The starting design is a helical minibinder of 65 residues, set against an MmcQ/YjbR family DNA-binding protein from Bacilli.

Target sequence: MVTREKVFAFVEENYNVTPDYPWKTYSNYAALRHNNNEKWFGLIMDITKDKLGLTGYEKIDVLNLKVRKEFIGPLRQKKGIYQAYHMDKSNWVSINLSEVNSMNQIKDLVAESYELTM

Starting binder: SVDDLTPEQEAIFMYIQIGFGGDESVETVLDYLEQALRLGITAEQLHNDPYLDEVLREFAERAAQ

Predicted starting complex, target first:
């Protein structure tokens, strides 16, 4: 199971990025920004799972990542990957981190989002 | 200034910022901005927040395309 802390460790180790928490009311919403231009390559939100169209109201951590438009369809067929919450649905996906077993399953998606937002 | 926002006002500010950073359409972000204004976000708050001011400036440029 992937936690937000494993995601944060990965981006710190690979990109020297630490999470930014821009909002006081939504204090657990964490933005992953490039150090040089402040563009977002990831956003973690603690939301209820009905926001992804799932049954129930359990709180989950969702990671939004930018992806190539041609891969949206295939990616959304994978377990734990959904239509983007609050971002453009043709360029972003939402990943329910509780449905991901290891960072190895998403590390290439994180890297691709980082490259696409440079 | 943004420290004076109610939780509801901050939520709309947040969705403007998320929508901008997440490539949302001009129309979607404008809808959030209209909601913010209806909730009483003031011209002073808009004018005095350098981050929001930058976001709104870039957004206006996108809207002019």
């Amino acid at each position: 199971m992937v936690t937000r802390e494993k995601v944060f460790a990965f981006v710190e180790e690979n990109y020297n990025v630490t999470p930014d928490y821009p909002w006081k009311t939504y204090s657990n919403y964490a933005a992953l920004r490039h150090n040089n231009n402040e563009k977002w390559f990831g956003l973690i939100m603690d939301i209820t799972k009905d926001k992804l169209g799932l049954t129930g109201y359990e709180k989950i951590d969702v990671l939004n990542l930018k992806v190539r438009k041609e891969f949206i369809g295939p990616l959304r067929q994978k377990k734990g990957i959904y239509q983007a919450y609050h971002m453009d649905k043709s360029n972003w996906v939402s990943i329910n981190l509780s449905e991901v077993n290891s960072m190895n399953q998403i590390k290439d998606l994180v890297a691709e989002s980082y490259e696409l937002t440079m | 200034s943004v420290d004076d926002l109610t939780p509801e006002q901050e939520a709309i500010f947040m969705y403007i910022q998320i929508g901008f950073g997440g490539d949302e359409s001009v129309e979607t972000v404008l809808d959030y901005l209209e909601q913010a204004l209806r909730l009483g976000i003031t011209a002073e708050q808009l004018h005095n927040d350098p981050y929001l001011d930058e976001v709104l400036r870039e957004f206006a440029e996108r809207a002019a395309q």

Every structure and binding outcome described here is computed, and none has been measured.

The binder sits mainly on helix 1. Its E10 hydrogen bonds to the target loop at K24 and T25, A11 rests on target Y26, and M14 lies among the target's aromatic W23, Y26 and Y29. Binder Y15 meets target H86, Q17 hydrogen bonds to target W23, and I18 nestles among target W23, W40, L43, H86 and M87. In the binder loop that follows, G22 makes a backbone hydrogen bond with target D88, and D23 forms a salt bridge with target K66.

The first variant, Y15->L in binder helix 1, is predicted to bind more tightly. Tyrosine both lies against target H86 and hydrogen bonds to it, whereas leucine keeps only the packing. That hydrogen bond seems dispensable, and a smaller nonpolar side chain may fit the histidine ring better. This variant becomes the current lead.

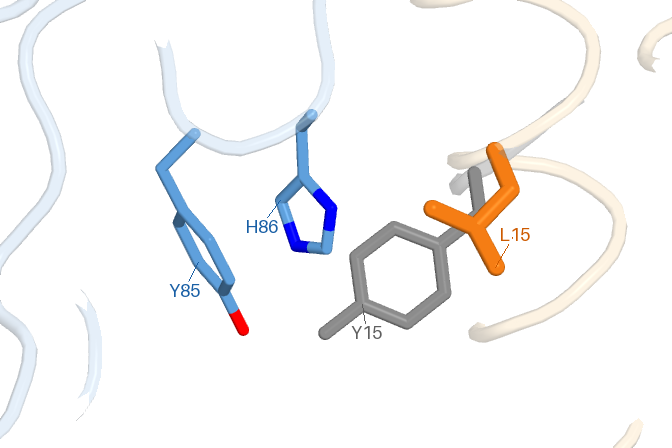
Y15->L beside target Y85 and H86, with the old side chain in gray, the new one in orange and target residues in blue. In every panel, a dashed line is a polar contact in that particular model; the description keeps to bonds found in a majority of the models.

Q9->E, also in helix 1, is predicted to bind more weakly than the current lead. Neither side chain has a lasting contact with the target, so the contacts do not explain the loss. Q9 stays.

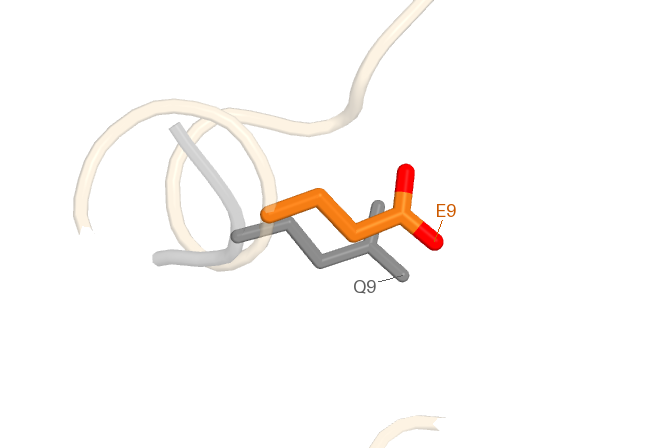
Q9->E, with no target residue near enough to be drawn.

Pairing I18->L in helix 1 with Y51->F in helix 4 gives a variant predicted to bind far more weakly. It has no reliable placement on the target, so its new contacts cannot be read. I18 fills a largely hydrophobic site, while Y51 only grazes target R33 and E38. Leucine's different branching is therefore the likelier culprit, though the swaps are not separated. Both are dropped.

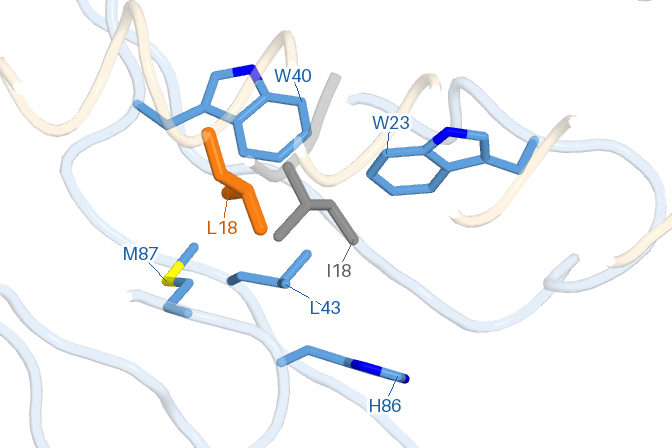
I18->L among target W23, W40, L43, H86 and M87.

With M14->F in helix 1 and E24->N in the following loop, the binder is predicted to bind more weakly, and its position becomes uncertain. Binder E24 lies on target M87 near the like charge of target D88, so a neutral amide might ease repulsion. A rigid phenyl ring, however, may fit the target's aromatics less well than flexible methionine. Either swap could be responsible, and neither is kept.

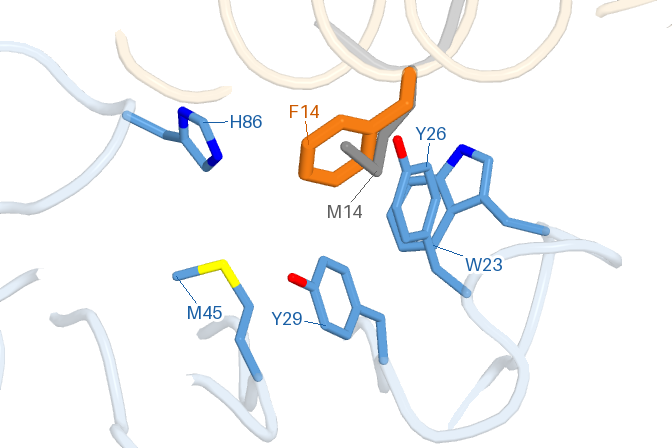
M14->F with target W23, Y26, Y29, M45 and H86.

A11->E and I18->F, both in helix 1, yield a design predicted to bind much more weakly. No dependable pose emerges. One swap puts a charge where a methyl group rested on target Y26, and the other puts a bulky ring into the site around target W40 and L43. Either could disturb the packing, and the current lead stands.

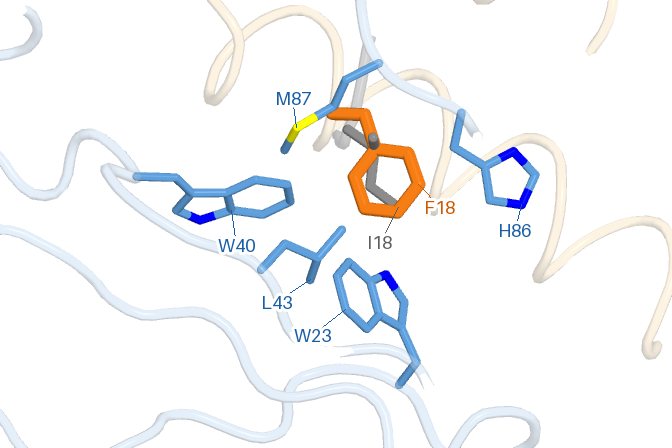
I18->F among target W23, W40, L43, H86 and M87.

The variant carrying M14->L and I18->M is predicted to bind far more weakly, and it cannot be placed with confidence. Both helix 1 positions remain hydrophobic and similar in size, which suggests that the surface around target W23 is sensitive to shape as well as greasiness. The pair is discarded, with each swap's share unknown.

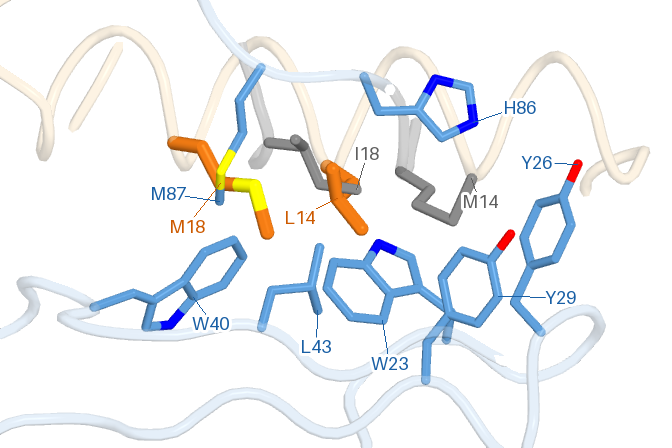
M14->L and I18->M with target W23, Y26, Y29, W40, L43, H86 and M87.

When D3->W in the N-terminal loop accompanies M14->I, the binder is predicted to bind much more weakly, with no trustworthy pose. Binder D3 uses its backbone to hydrogen bond with target K24, something tryptophan could in principle also do. Isoleucine at 14 branches close to the helix and may lack methionine's reach into the target's aromatics. This variant cannot tell the two effects apart, and it is set aside.

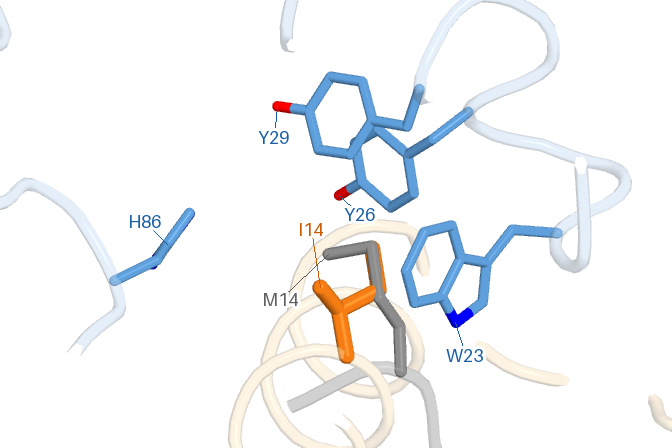
M14->I beside target W23, Y26, Y29 and H86.

Combining D3->E in that same loop with P50->A in helix 4 produces a design predicted to bind far more tightly. The swapped residues do little at the interface: E3 only brushes target K24, and A50 loses proline's faint contact with target E38.

The whole binder, however, settles differently. I18 now reaches target Y29, H47 in helix 3 hydrogen bonds to target Y26, and D49 in helix 4 bonds to the backbone of target H86. In exchange, E10 stops packing against target T25, A11 leaves target Y26, and G22 loses its bond to target D88. Removing proline may free the backbone around H47 and D49, but neither swap is tested alone. Both join L15 in the current lead.

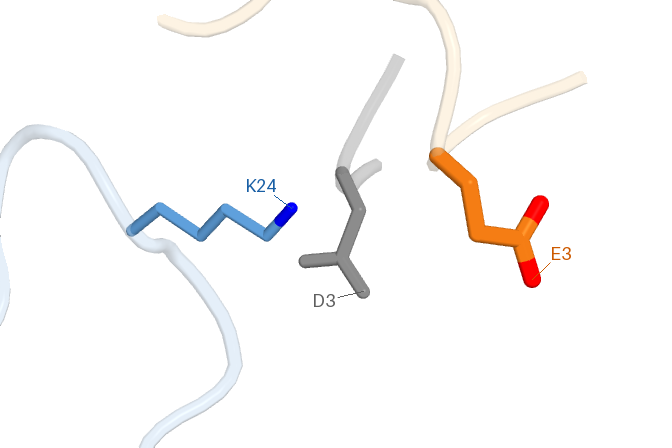
D3->E next to target K24.

D49->N, in helix 4, is predicted to bind far more weakly than this new lead. The aspartate hydrogen bonds to both the backbone and side chain of target H86 and forms a salt bridge with target K89. Asparagine is nearly the same size but neutral, and it holds no steady contact. The binder shifts, parting H47 from target Y26 and I18 from target Y29. The negative charge appears to anchor the pose, and D49 is retained.

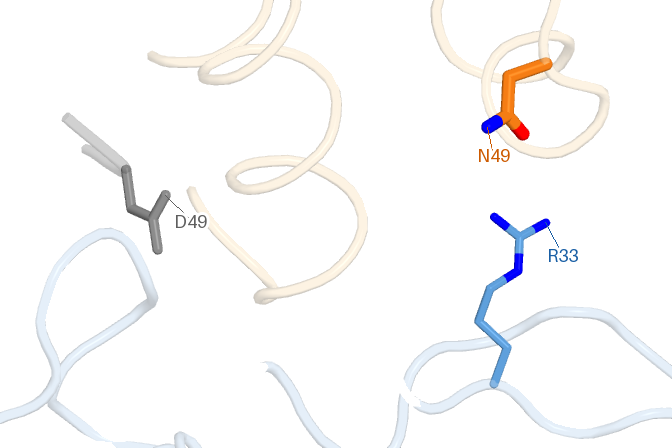
D49->N with target R33, the old binder overlaid on the new pose.

After L46->W in helix 3, the binder is predicted to bind much more weakly and has no well-defined position. Leucine only skims target H86, so lost contact explains little. The large indole may crowd the interface or the binder's own helices. L46 remains.

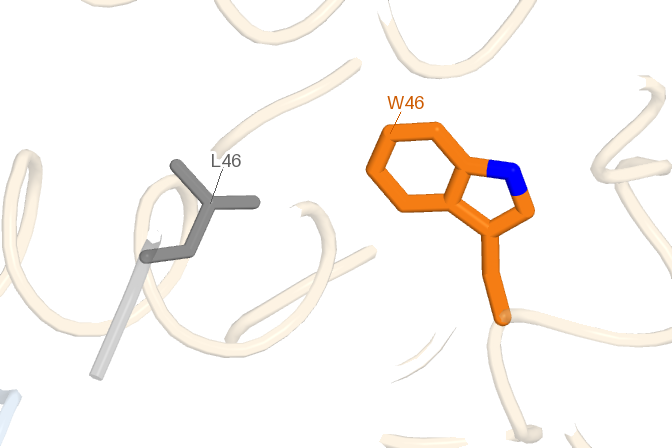
L46->W overlaid on the earlier design's pose, with no target residue near enough to be drawn.

The helix 1 swap L15->I gives a variant predicted to bind more weakly. Isoleucine still lies against target H86, and binder H47 gains a hydrogen bond to target Y85, but binder D49 no longer packs against H86. Moving the branch point may subtly disturb how these residues share the histidine. The current lead keeps leucine.

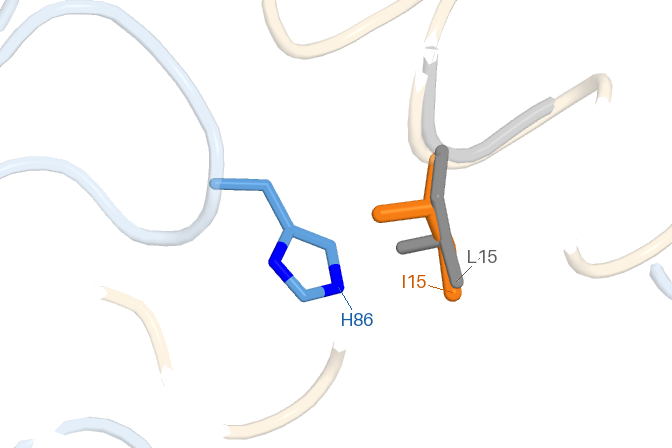
L15->I against target H86.

On its own, M14->I is predicted to bind far more weakly. Methionine lies against target W23, Y26 and Y29, while the isoleucine variant finds no reliable pose. This swap alone is enough to do the damage in the current lead, supporting the idea that the aromatic cluster prefers a long, unbranched side chain. M14 stays.

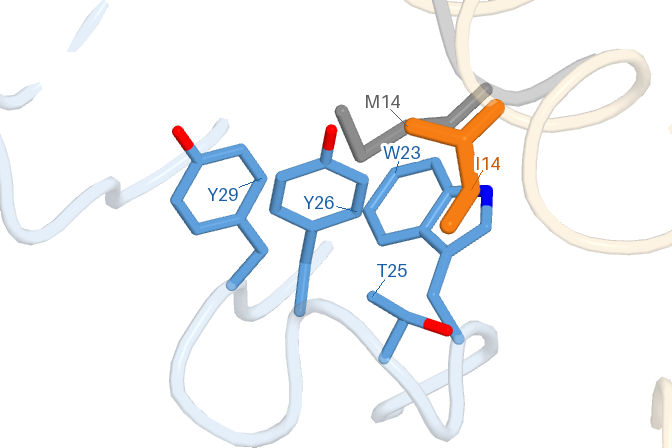
M14->I with target W23, T25, Y26 and Y29.

With Q17->M in helix 1, the design is predicted to bind more weakly. Glutamine hydrogen bonds to target W23 and rests on target W40, whereas methionine touches both rings without the bond. Binder A11 and F13 gain packing on target Y26 and W23 respectively, but binder H47 loses its bond to Y26. The extra nonpolar contact apparently does not repay the lost hydrogen bonds, and Q17 is kept.

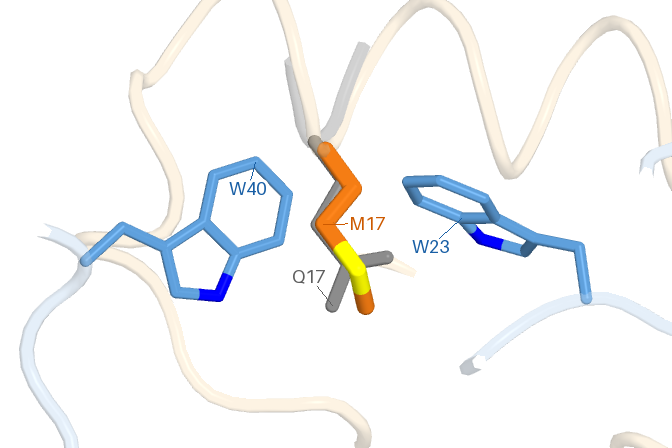
Q17->M beside target W23 and W40.

Together, E10->M and Q17->L in helix 1 make a binder predicted to bind much more weakly, and its placement is uncertain. E10 hydrogen bonds to the backbone of target K24 and T25 and to the T25 side chain. Nonpolar replacements can supply neither these bonds nor the one from Q17 to target W23, which plausibly accounts for the loss. Neither goes forward.

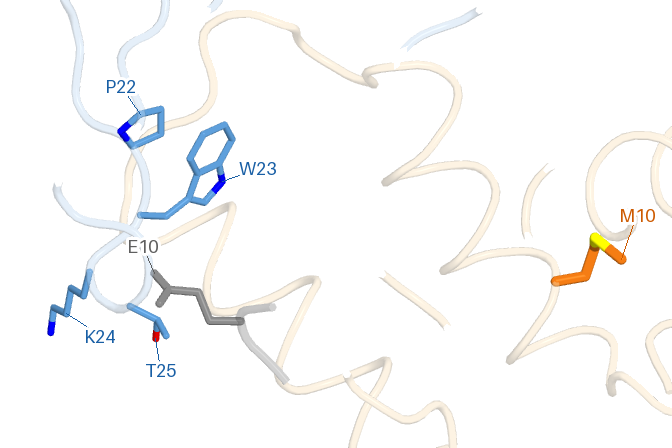
E10->M overlaid on the earlier design's pose, with target P22, W23, K24 and T25.

G21->F, in the loop after helix 1, plus H47->V in helix 3 is predicted to bind far more weakly. Glycine has only glancing contact with target W40, M87 and W92, and phenylalanine adds packing against target K39 and W40. Valine, though, loses histidine's hydrogen bonds to target Y26 and H86, and in the shifted pose D49 loses its bonds to H86 too. The ring may push the binder aside, the valine may release it, or both. The current lead is unchanged.

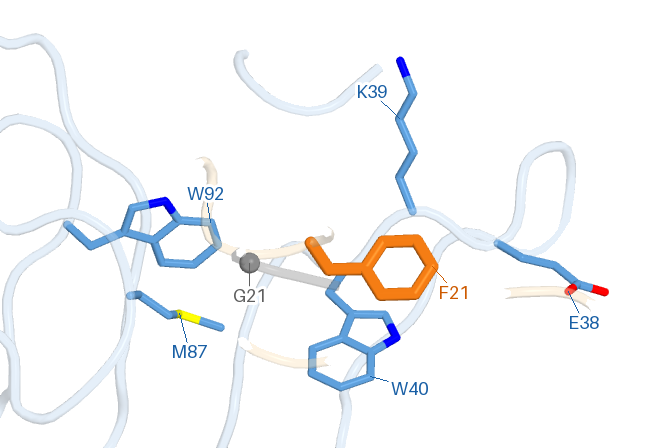
G21->F near target E38, K39, W40, M87 and W92.

The single swap E10->N leaves the binder predicted to bind much more weakly. Asparagine touches and hydrogen bonds to target T25, but the bonds to the target backbone and the packing on target W23 and K24 are gone. A shorter, neutral side chain seems a poor substitute for a carboxylate that can reach backbone NH groups. E10 is retained.

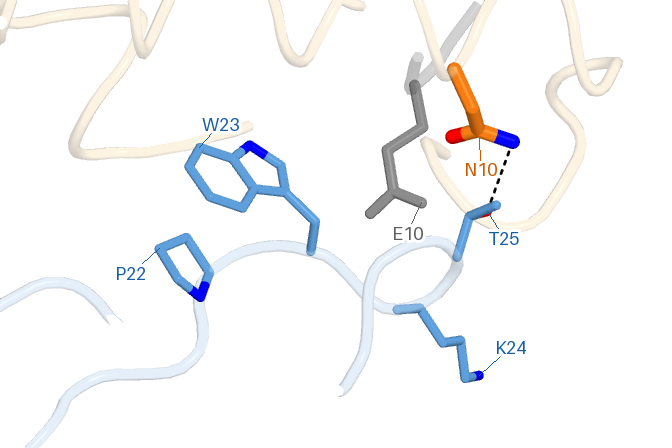
E10->N with target P22, W23, K24 and T25.

A variant with E10->D and G21->E is predicted to bind far more weakly. Aspartate preserves the hydrogen bonds to target K24 and T25, and E21 packs against target W40 and bonds to its backbone. Yet the binder moves, regaining some starting contacts while losing those from I18 to target Y29, H47 to target Y26 and D49 to the backbone of target H86. Either the shorter acid or the new loop contact could draw it out of position. Both swaps are dropped.

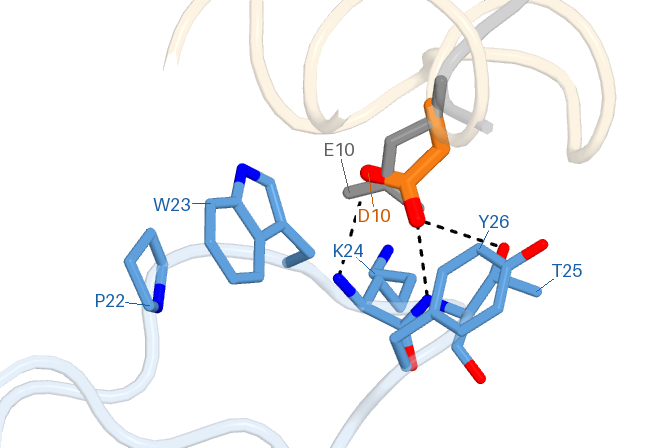
E10->D with target P22, W23, K24, T25 and Y26.

The best design overall carries Y15->L, D3->E and P50->A. It is predicted to bind far more tightly than the start, with a confidently modelled interface.

Final binder: SVEDLTPEQEAIFMLIQIGFGGDESVETVLDYLEQALRLGITAEQLHNDAYLDEVLREFAERAAQ

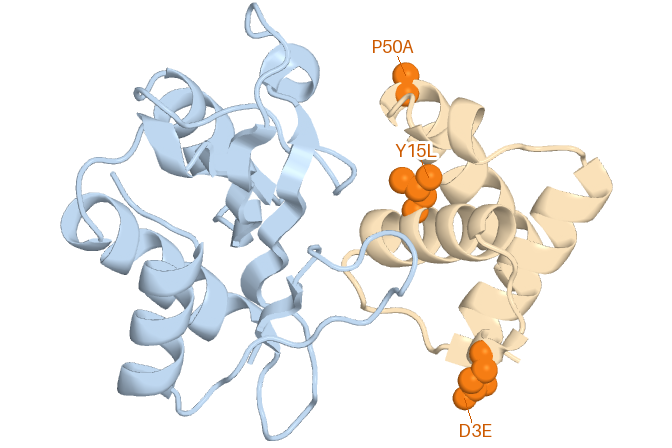
The whole final complex, with the target in pale blue, the binder in pale orange and side chains that differ from the start as orange spheres.

For this target, the predictions favor a closely fitted hydrophobic face on helix 1: flexible M14 among target W23, Y26 and Y29, branched I18 in the site around target W40, L43 and M87, and L15 against target H86, which binder L52 also touches. Around that face they favor polar anchors: a long acidic side chain at 10 for the target's K24 and T25 loop, glutamine at 17 for target W23, histidine at 47 for target Y26 and H86, and aspartate at 49 for target H86 and K89.

They argue against neutralizing binder E10 or D49, placing isoleucine at 14 or 15, making 17 nonpolar, or putting tryptophan at 46. Replacing I18, G21 or H47 also fares poorly, though these are tried only alongside other swaps. A new local contact is best judged by whether the anchors on helices 3 and 4 survive it.